# Minibinder variants against a SUKH-3 immunity protein

The target was a SUKH-3 immunity protein from Actinomycetes.

Target sequence: MAVVDSFSPEVVRALTASGWEPGRHVDVEPWDRVLRSEGYHLSELVRDLLESLGGLRVHPVGQGEYRAALLFEPELAGSGAYDIAEELEDMFHQRFYPVAEWISNSCVFVGERGQVASYDDIEMLDLGNTVNDAVELIVVCSRPPRVIRSVH

Starting binder sequence: GPEEELAELRARSRLKLEAALEKLEKRFERAGQPEETYLEVRRDFLEAFDRPAETVEELQEQMYAIMEALFDAELTLHPLEALRAAEELLRQ

Predicted complex (target, then binder):
């Protein structure tokens, strides 16, 4: 089942507005070549996600504090951030891979079993335990993320 | 209360803006841009953030526009054009 098949119509409309269409398939190797040299391991879940959504800049349709565009550029988001992925691995017991930049300075990470989190040097956020829930949260702004830790 | 909520959001938002500006500074350095160019950009973005916002909603809209402008600046290295476009959007 393709990742996009699980999104609400509202999210699918936002993805379509950003350039997504059925059958979209982008080459993830250029990103993965750089990222695996930093220690990241590309899971089957993340590969499927990035082959479909990679390169898209998706604008939110909701409102709130965390309203921001989501840019699926994994190398831009995750280069130099492997220590954060290690922290998340220790916390959630799965390996994490960067998929997107969010809120300009936040890297969004997806775990091999579907946990999603982000970090922007100020807050570490739990965005849900499935990609579907996390993308809904980001695009629809339906609920606040859970704050794992923050600076005061 | 609403005043406390606004103050907390403003403080947290300023920290996020400062962190994003530090990232932009490093991009300018790697691109060989003069330090003065970054300092002008930093000043203008902080001035945009310091405009009055009387409600949480107003501050959230302000932050959305500012962080989108920073996002565009990061991608294009044209931060002042991005900031001006964001300010025009806020007036709509």
């Amino acid at each position: 089942m393709a990742v996009v098949d699980s999104f609400s119509p509202e999210v699918v409309r936002a993805l379509t507005a950003s350039g997504w269409e059925p059958g979209r398939h982008v080459d993830v190797e250029p990103w993965d070549r750089v990222l695996r040299s930093e220690g990241y391991h590309l899971s089957e879940l993340v590969r499927d996600l990035l082959e479909s959504l990679g390169g898209l800049r998706v604008h939110p349709v909701g409102q709130g504090e965390y309203r921001a565009a989501l840019l699926f550029e994994p190398e831009l988001a995750g280069s130099g951030a492997y220590d954060i992925a290690e922290e998340l691995e220790d916390m959630f017991h799965q390996r994490f891979y960067p998929v997107a930049e969010w809120i300009s300075n936040s890297c969004v990470f997806v775990g091999e079993r579907g946990q999603v989190a982000s970090y922007d040097d100020i807050e570490m956020l739990d965005l849900g335990n499935t990609v579907n829930d996390a993308v809904e949260l980001i695009v629809v702004c339906s609920r606040p993320p859970r704050v794992i830790r923050s600076v005061h | 209360g609403p005043e406390e909520e606004l103050a907390e959001l403003r403080a947290r938002s300023r920290l996020k803006l400062e962190a994003a500006l530090e990232k932009l500074e490093k991009r300018f350095e790697r691109a060989g841009q003069p330090e003065e160019t970054y300092l002008e950009v930093r000043r203008d973005f902080l001035e945009a953030f310091d405009r009055p916002a009387e409600t949480v909603e107003e501050l959230q809209e302000q932050m959305y526009a500012i962080m989108e402008a920073l996002f565009d600046a990061e991608l294009t290295l044209h931060p002042l054009e991005a900031l001006r476009a964001a300010e025009e959007l806020l007036r709509q």

All structures and effects reported here came from computational prediction of the complex, not from measurement.

## 1. R12K and F71Y

With R12K and F71Y, predicted binding was essentially unchanged, and the starting design remained the parent sequence. In helix 1, K12 kept the salt bridge to target E65 and added one to E123. In helix 3, Y71 traded packing against target L71 and S104 for hydrogen bonds to the backbone of A69, E101 and W102. Binder E68 lost its hydrogen bond to target A69, so gains and losses may have cancelled.

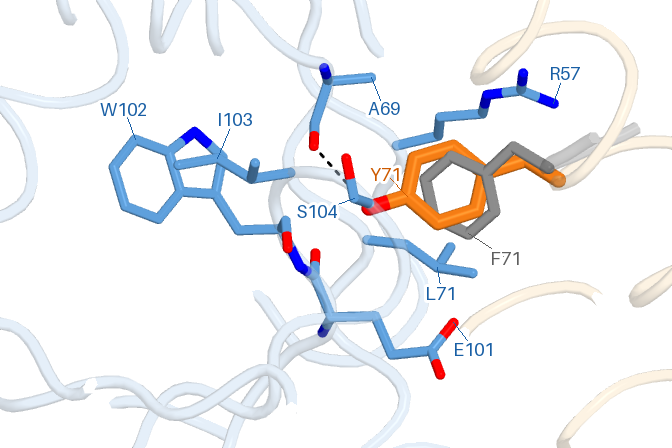
F71Y near target R57, A69 and E101, with the old side chain gray, the new one orange and target residues blue. Only one of the repeated predictions is pictured each time, with dashes for its possible hydrogen bonds; the text counts only contacts that most of the models share.

## 2. A20L

A20L, in helix 1, came out far behind in the prediction. The alanine had only grazed target S104 and N105. Leucine packed against both, but binder L15 and K16 lost their packing on target I122, suggesting that the extra bulk displaced the helix.

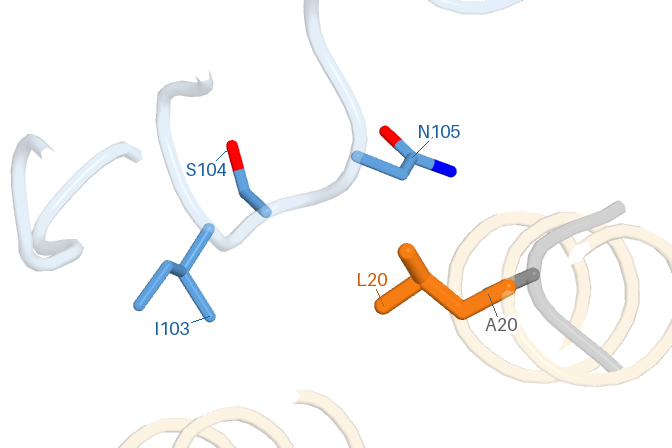
A20L beside target I103, S104 and N105.

## 3. A20L and Q60S

Combining A20L with Q60S greatly reduced predicted binding. Binder L15 again lost target I122, while the short serine in helix 3 scarcely reached target G64 and E65, where glutamine had packed. Since A20L alone was very costly, the effect of Q60S remained unclear.

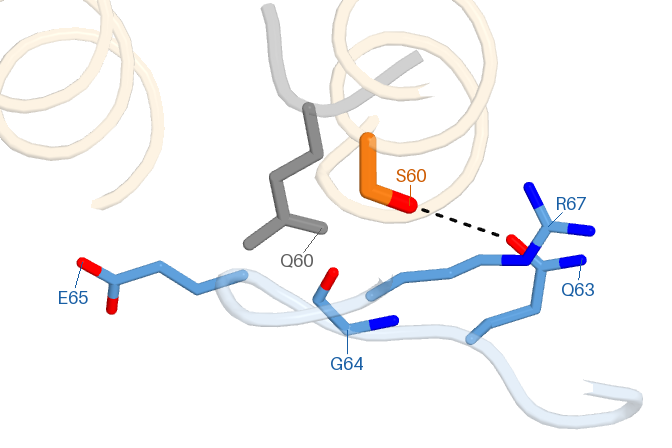
Q60S beside target G64 and E65.

## 4. K16L

Predicted binding was sharply reduced by K16L. This helix 1 lysine had formed salt bridges with target D120 and E123 and packed against I122. Leucine made only glancing contact, consistent with this acidic patch needing a long, positively charged partner.

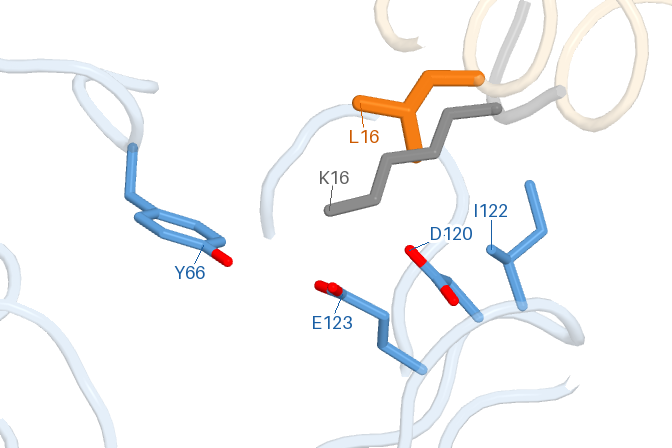
K16L near target D120, I122 and E123.

## 5. Y64L

The Y64L variant fell far behind the parent sequence in the prediction. In helix 3, tyrosine had lain against target P60, R67 and A68. Leucine kept the last two but missed the proline, a residue that often packs well against aromatic rings.

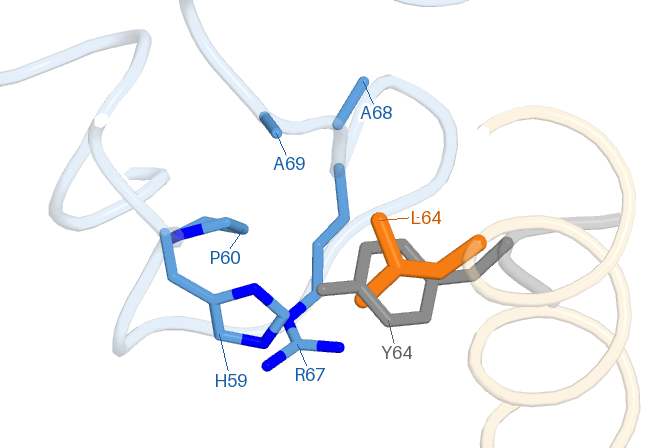
Y64L with target P60, R67 and A68.

## 6. Y64V and E68L

Together, Y64V and E68L greatly reduced predicted binding. The binder could not be placed reliably, leaving its new contacts unknown. Removing both the aromatic ring and the charge that paired with target R57 was a plausible cause.

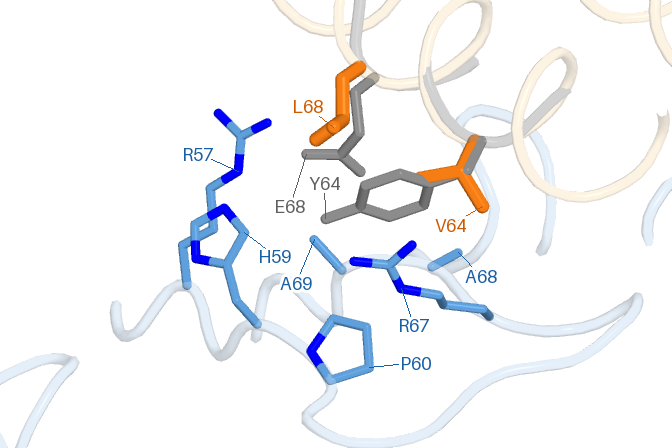
Y64V and E68L overlaid on the parent's pose, near target R57, P60 and R67.

## 7. E61D

E61D left predicted binding about level and was not retained. The shorter aspartate in helix 3 preserved the salt bridge to target R67, whose flexible side chain could apparently accommodate either acid.

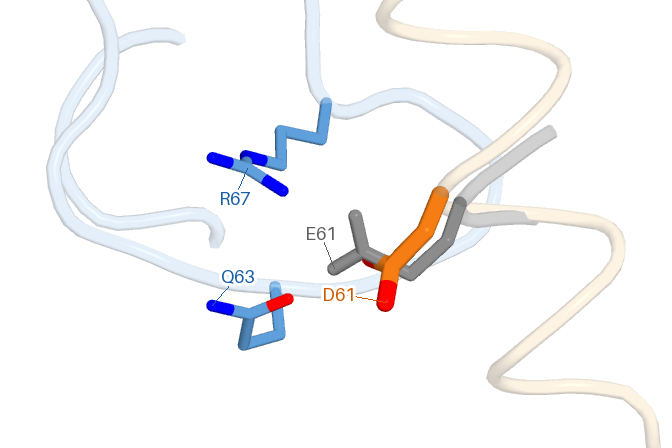
E61D near target Q63 and R67.

## 8. K23I and D72Q

The variant carrying K23I and D72Q came out far behind in the prediction. In the parent sequence, K23 in helix 1 had paired with target E101, and D72 in helix 3 with target R57. Both binder charges were removed, but the modelled placement was uncertain and neither edit could be singled out.

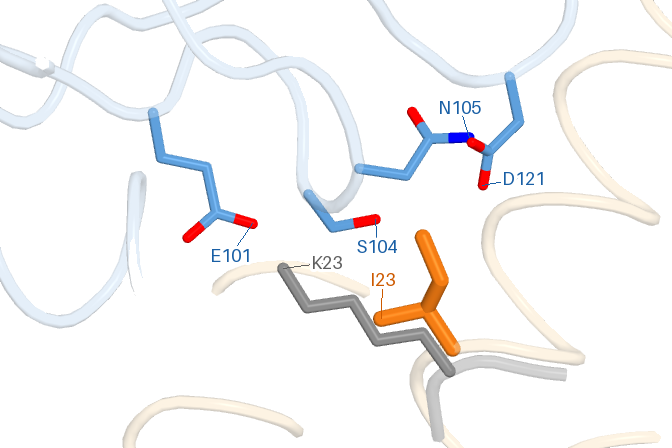
K23I near target E101, N105 and D121.

## 9. Y64L and E74Q

Predicted binding was much reduced with Y64L and E74Q. In helix 3, Q74 removed a negative charge near target E101 and hydrogen-bonded to target S104. However, L64 kept only target R67 of the tyrosine's partners. Any benefit at position 74 was probably masked by Y64L, already costly alone.

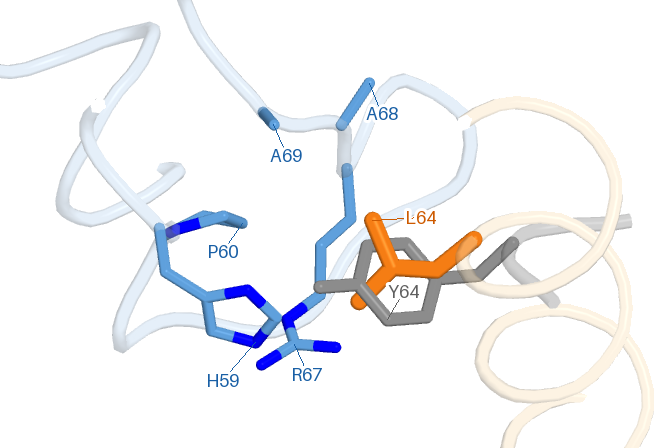
Y64L beside target P60, R67 and A68.

## 10. Y64E

Y64E put the design far behind in the prediction. Glutamate formed a salt bridge with target R67 but gave up the ring's packing on P60, R67 and A68. A charge pair seemed a poor substitute for that broad surface.

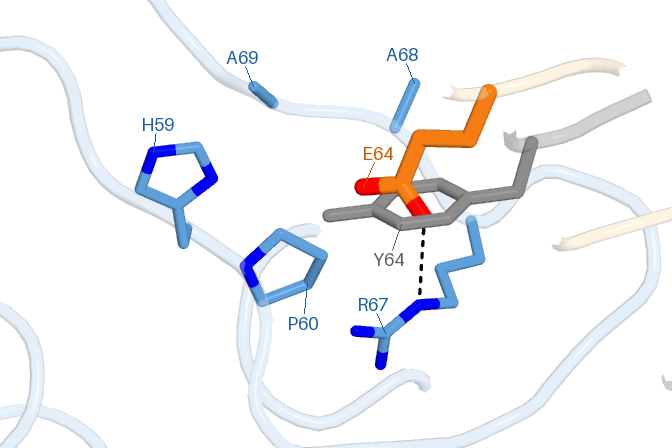
Y64E near target P60, R67 and A68.

## 11. F71Q

F71Q improved predicted binding, and this variant became the parent sequence. Phenylalanine had packed in a largely polar site that included target R57, E101 and S104. Glutamine kept contact with target L71 and hydrogen-bonded to R57 and the A69 backbone, suggesting that an amide suited these surroundings better. Binder K23 and R27 gained hydrogen bonds to the target backbone at N105 and L76, respectively, although binder K23 and E68 lost salt bridges.

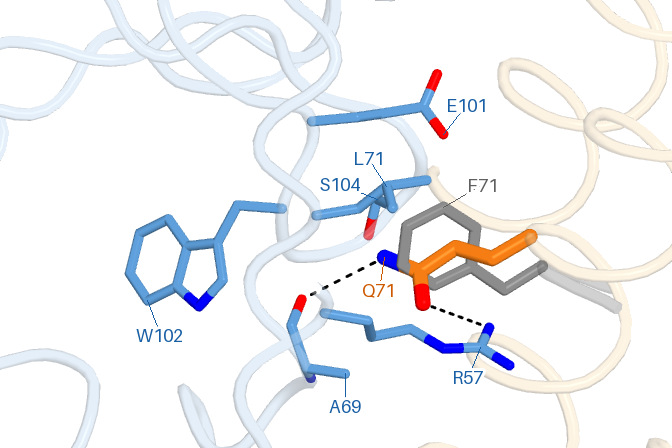
F71Q among target R57, A69, L71 and E101.

## 12. E74S and P79A

The pair E74S and P79A came out ahead in the prediction, and both edits were carried forward. Serine kept the packing on target L76 and gave up a hydrogen bond to N105, while removing a like charge beside target E101. Position 79 made no consistent target contact before or after, but neighboring H78 gained packing on target E75. Reduced repulsion or a backbone freed from proline could have contributed; the edits were not tested separately.

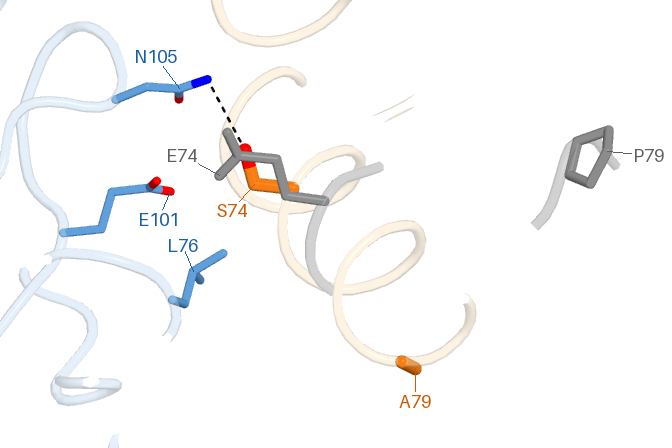
E74S and P79A with target L76, E101 and N105.

## 13. E68Y

E68Y made no appreciable difference to predicted binding and was not kept. Glutamate had hydrogen-bonded to target H59, whereas tyrosine hydrogen-bonded to target R57 and packed against R57 and A69. Binder M67 lost contact with target I103, so the exchange may have been roughly even.

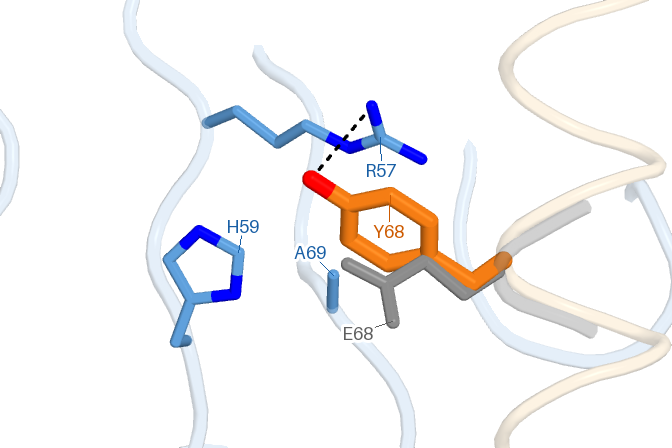
E68Y near target R57, H59 and A69.

## 14. M67N

Predicted binding was improved by M67N, which joined the parent sequence. The helix 3 methionine had rested against target I103 and S104. Asparagine instead hydrogen-bonded to the S104 backbone, and binder S74 gained a hydrogen bond to target E101. A compact polar group appeared to suit this target segment better than a long nonpolar one.

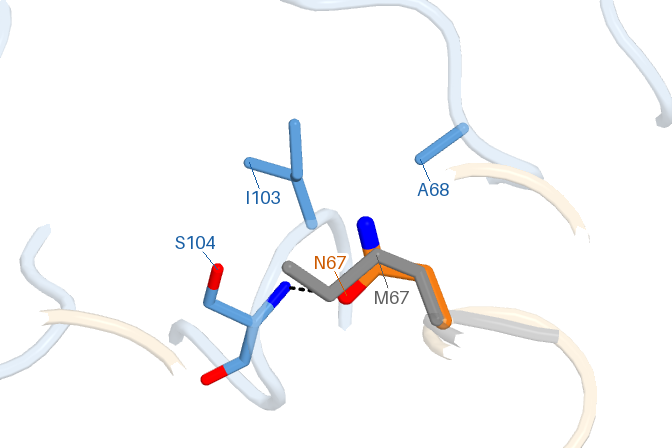
M67N beside target A68, I103 and S104.

## 15. A20L and E68Y

With A20L and E68Y, the design came out behind in the prediction. Y68 exchanged a salt bridge with target R57 for hydrogen bonding and packing. Position 20 shifted its contact from target N105 to S104, and binder K23 and R27 lost their hydrogen bonds to the target backbone. The earlier single edits pointed to A20L as the likelier cause, although their parent sequences differed from this one.

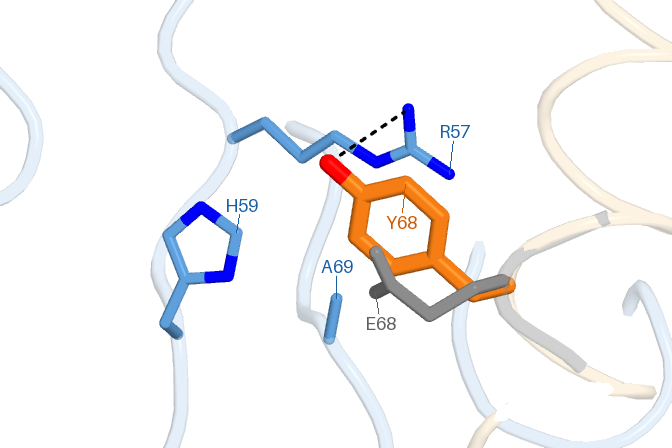
E68Y with target R57, H59 and A69.

## 16. R27M and Y64Q

R27M with Y64Q greatly reduced predicted binding. In helix 1, M27 still packed on target L76 but lost the arginine's hydrogen bond to its backbone. Q64 hydrogen-bonded to target R67 but no longer covered P60 or A68. This resembled other replacements of Y64, though R27M may also have contributed.

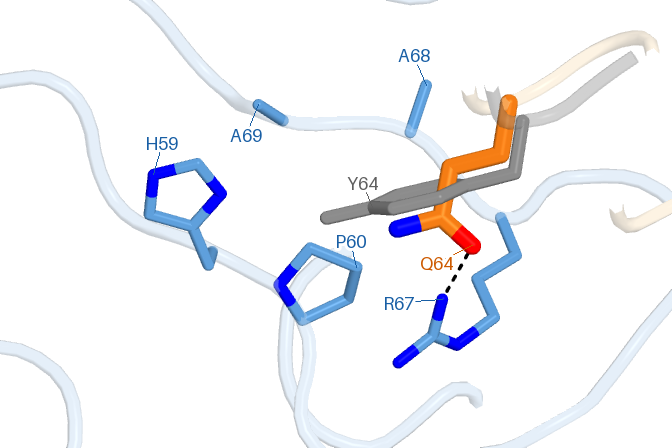
Y64Q near target P60, R67 and A68.

## Final design and target preferences

The best design, variant 14, carried M67N, F71Q, E74S and P79A and came out far ahead of the start in the prediction.

Final binder sequence: GPEEELAELRARSRLKLEAALEKLEKRFERAGQPEETYLEVRRDFLEAFDRPAETVEELQEQMYAINEALQDASLTLHALEALRAAEELLRQ

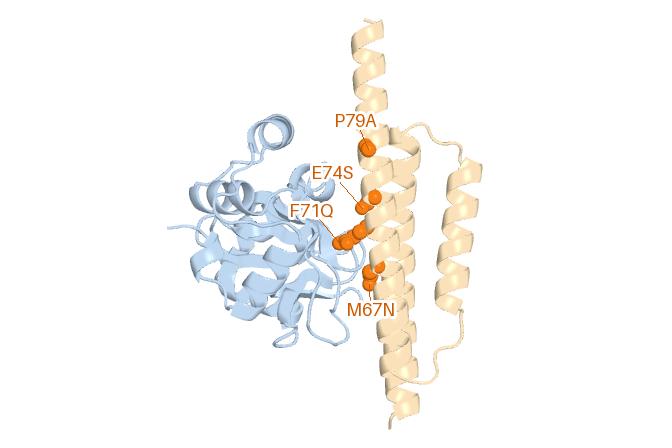
The final complex, with the target pale blue, the binder pale orange and side chains differing from the start as orange spheres.

The predictions favored an interface built on binder helices 1 and 3. In helix 1, they preferred a positive charge at position 16, facing target D120 and E123, and a small residue at 20. In helix 3, they preferred tyrosine at 64, against target P60, R67 and A68, and amides at 67 and 71 that hydrogen-bonded to the target backbone. Serine at 74 and alanine at 79 were favored as a pair. Support for keeping binder K23, R27 and D72 was less direct, resting on their contacts and on combined edits. Position 61 accepted either acid, and 68 accepted glutamate or tyrosine.

The predictions argued against adding bulk at 20, making 16 nonpolar, or giving up the ring at 64, even in exchange for a salt bridge.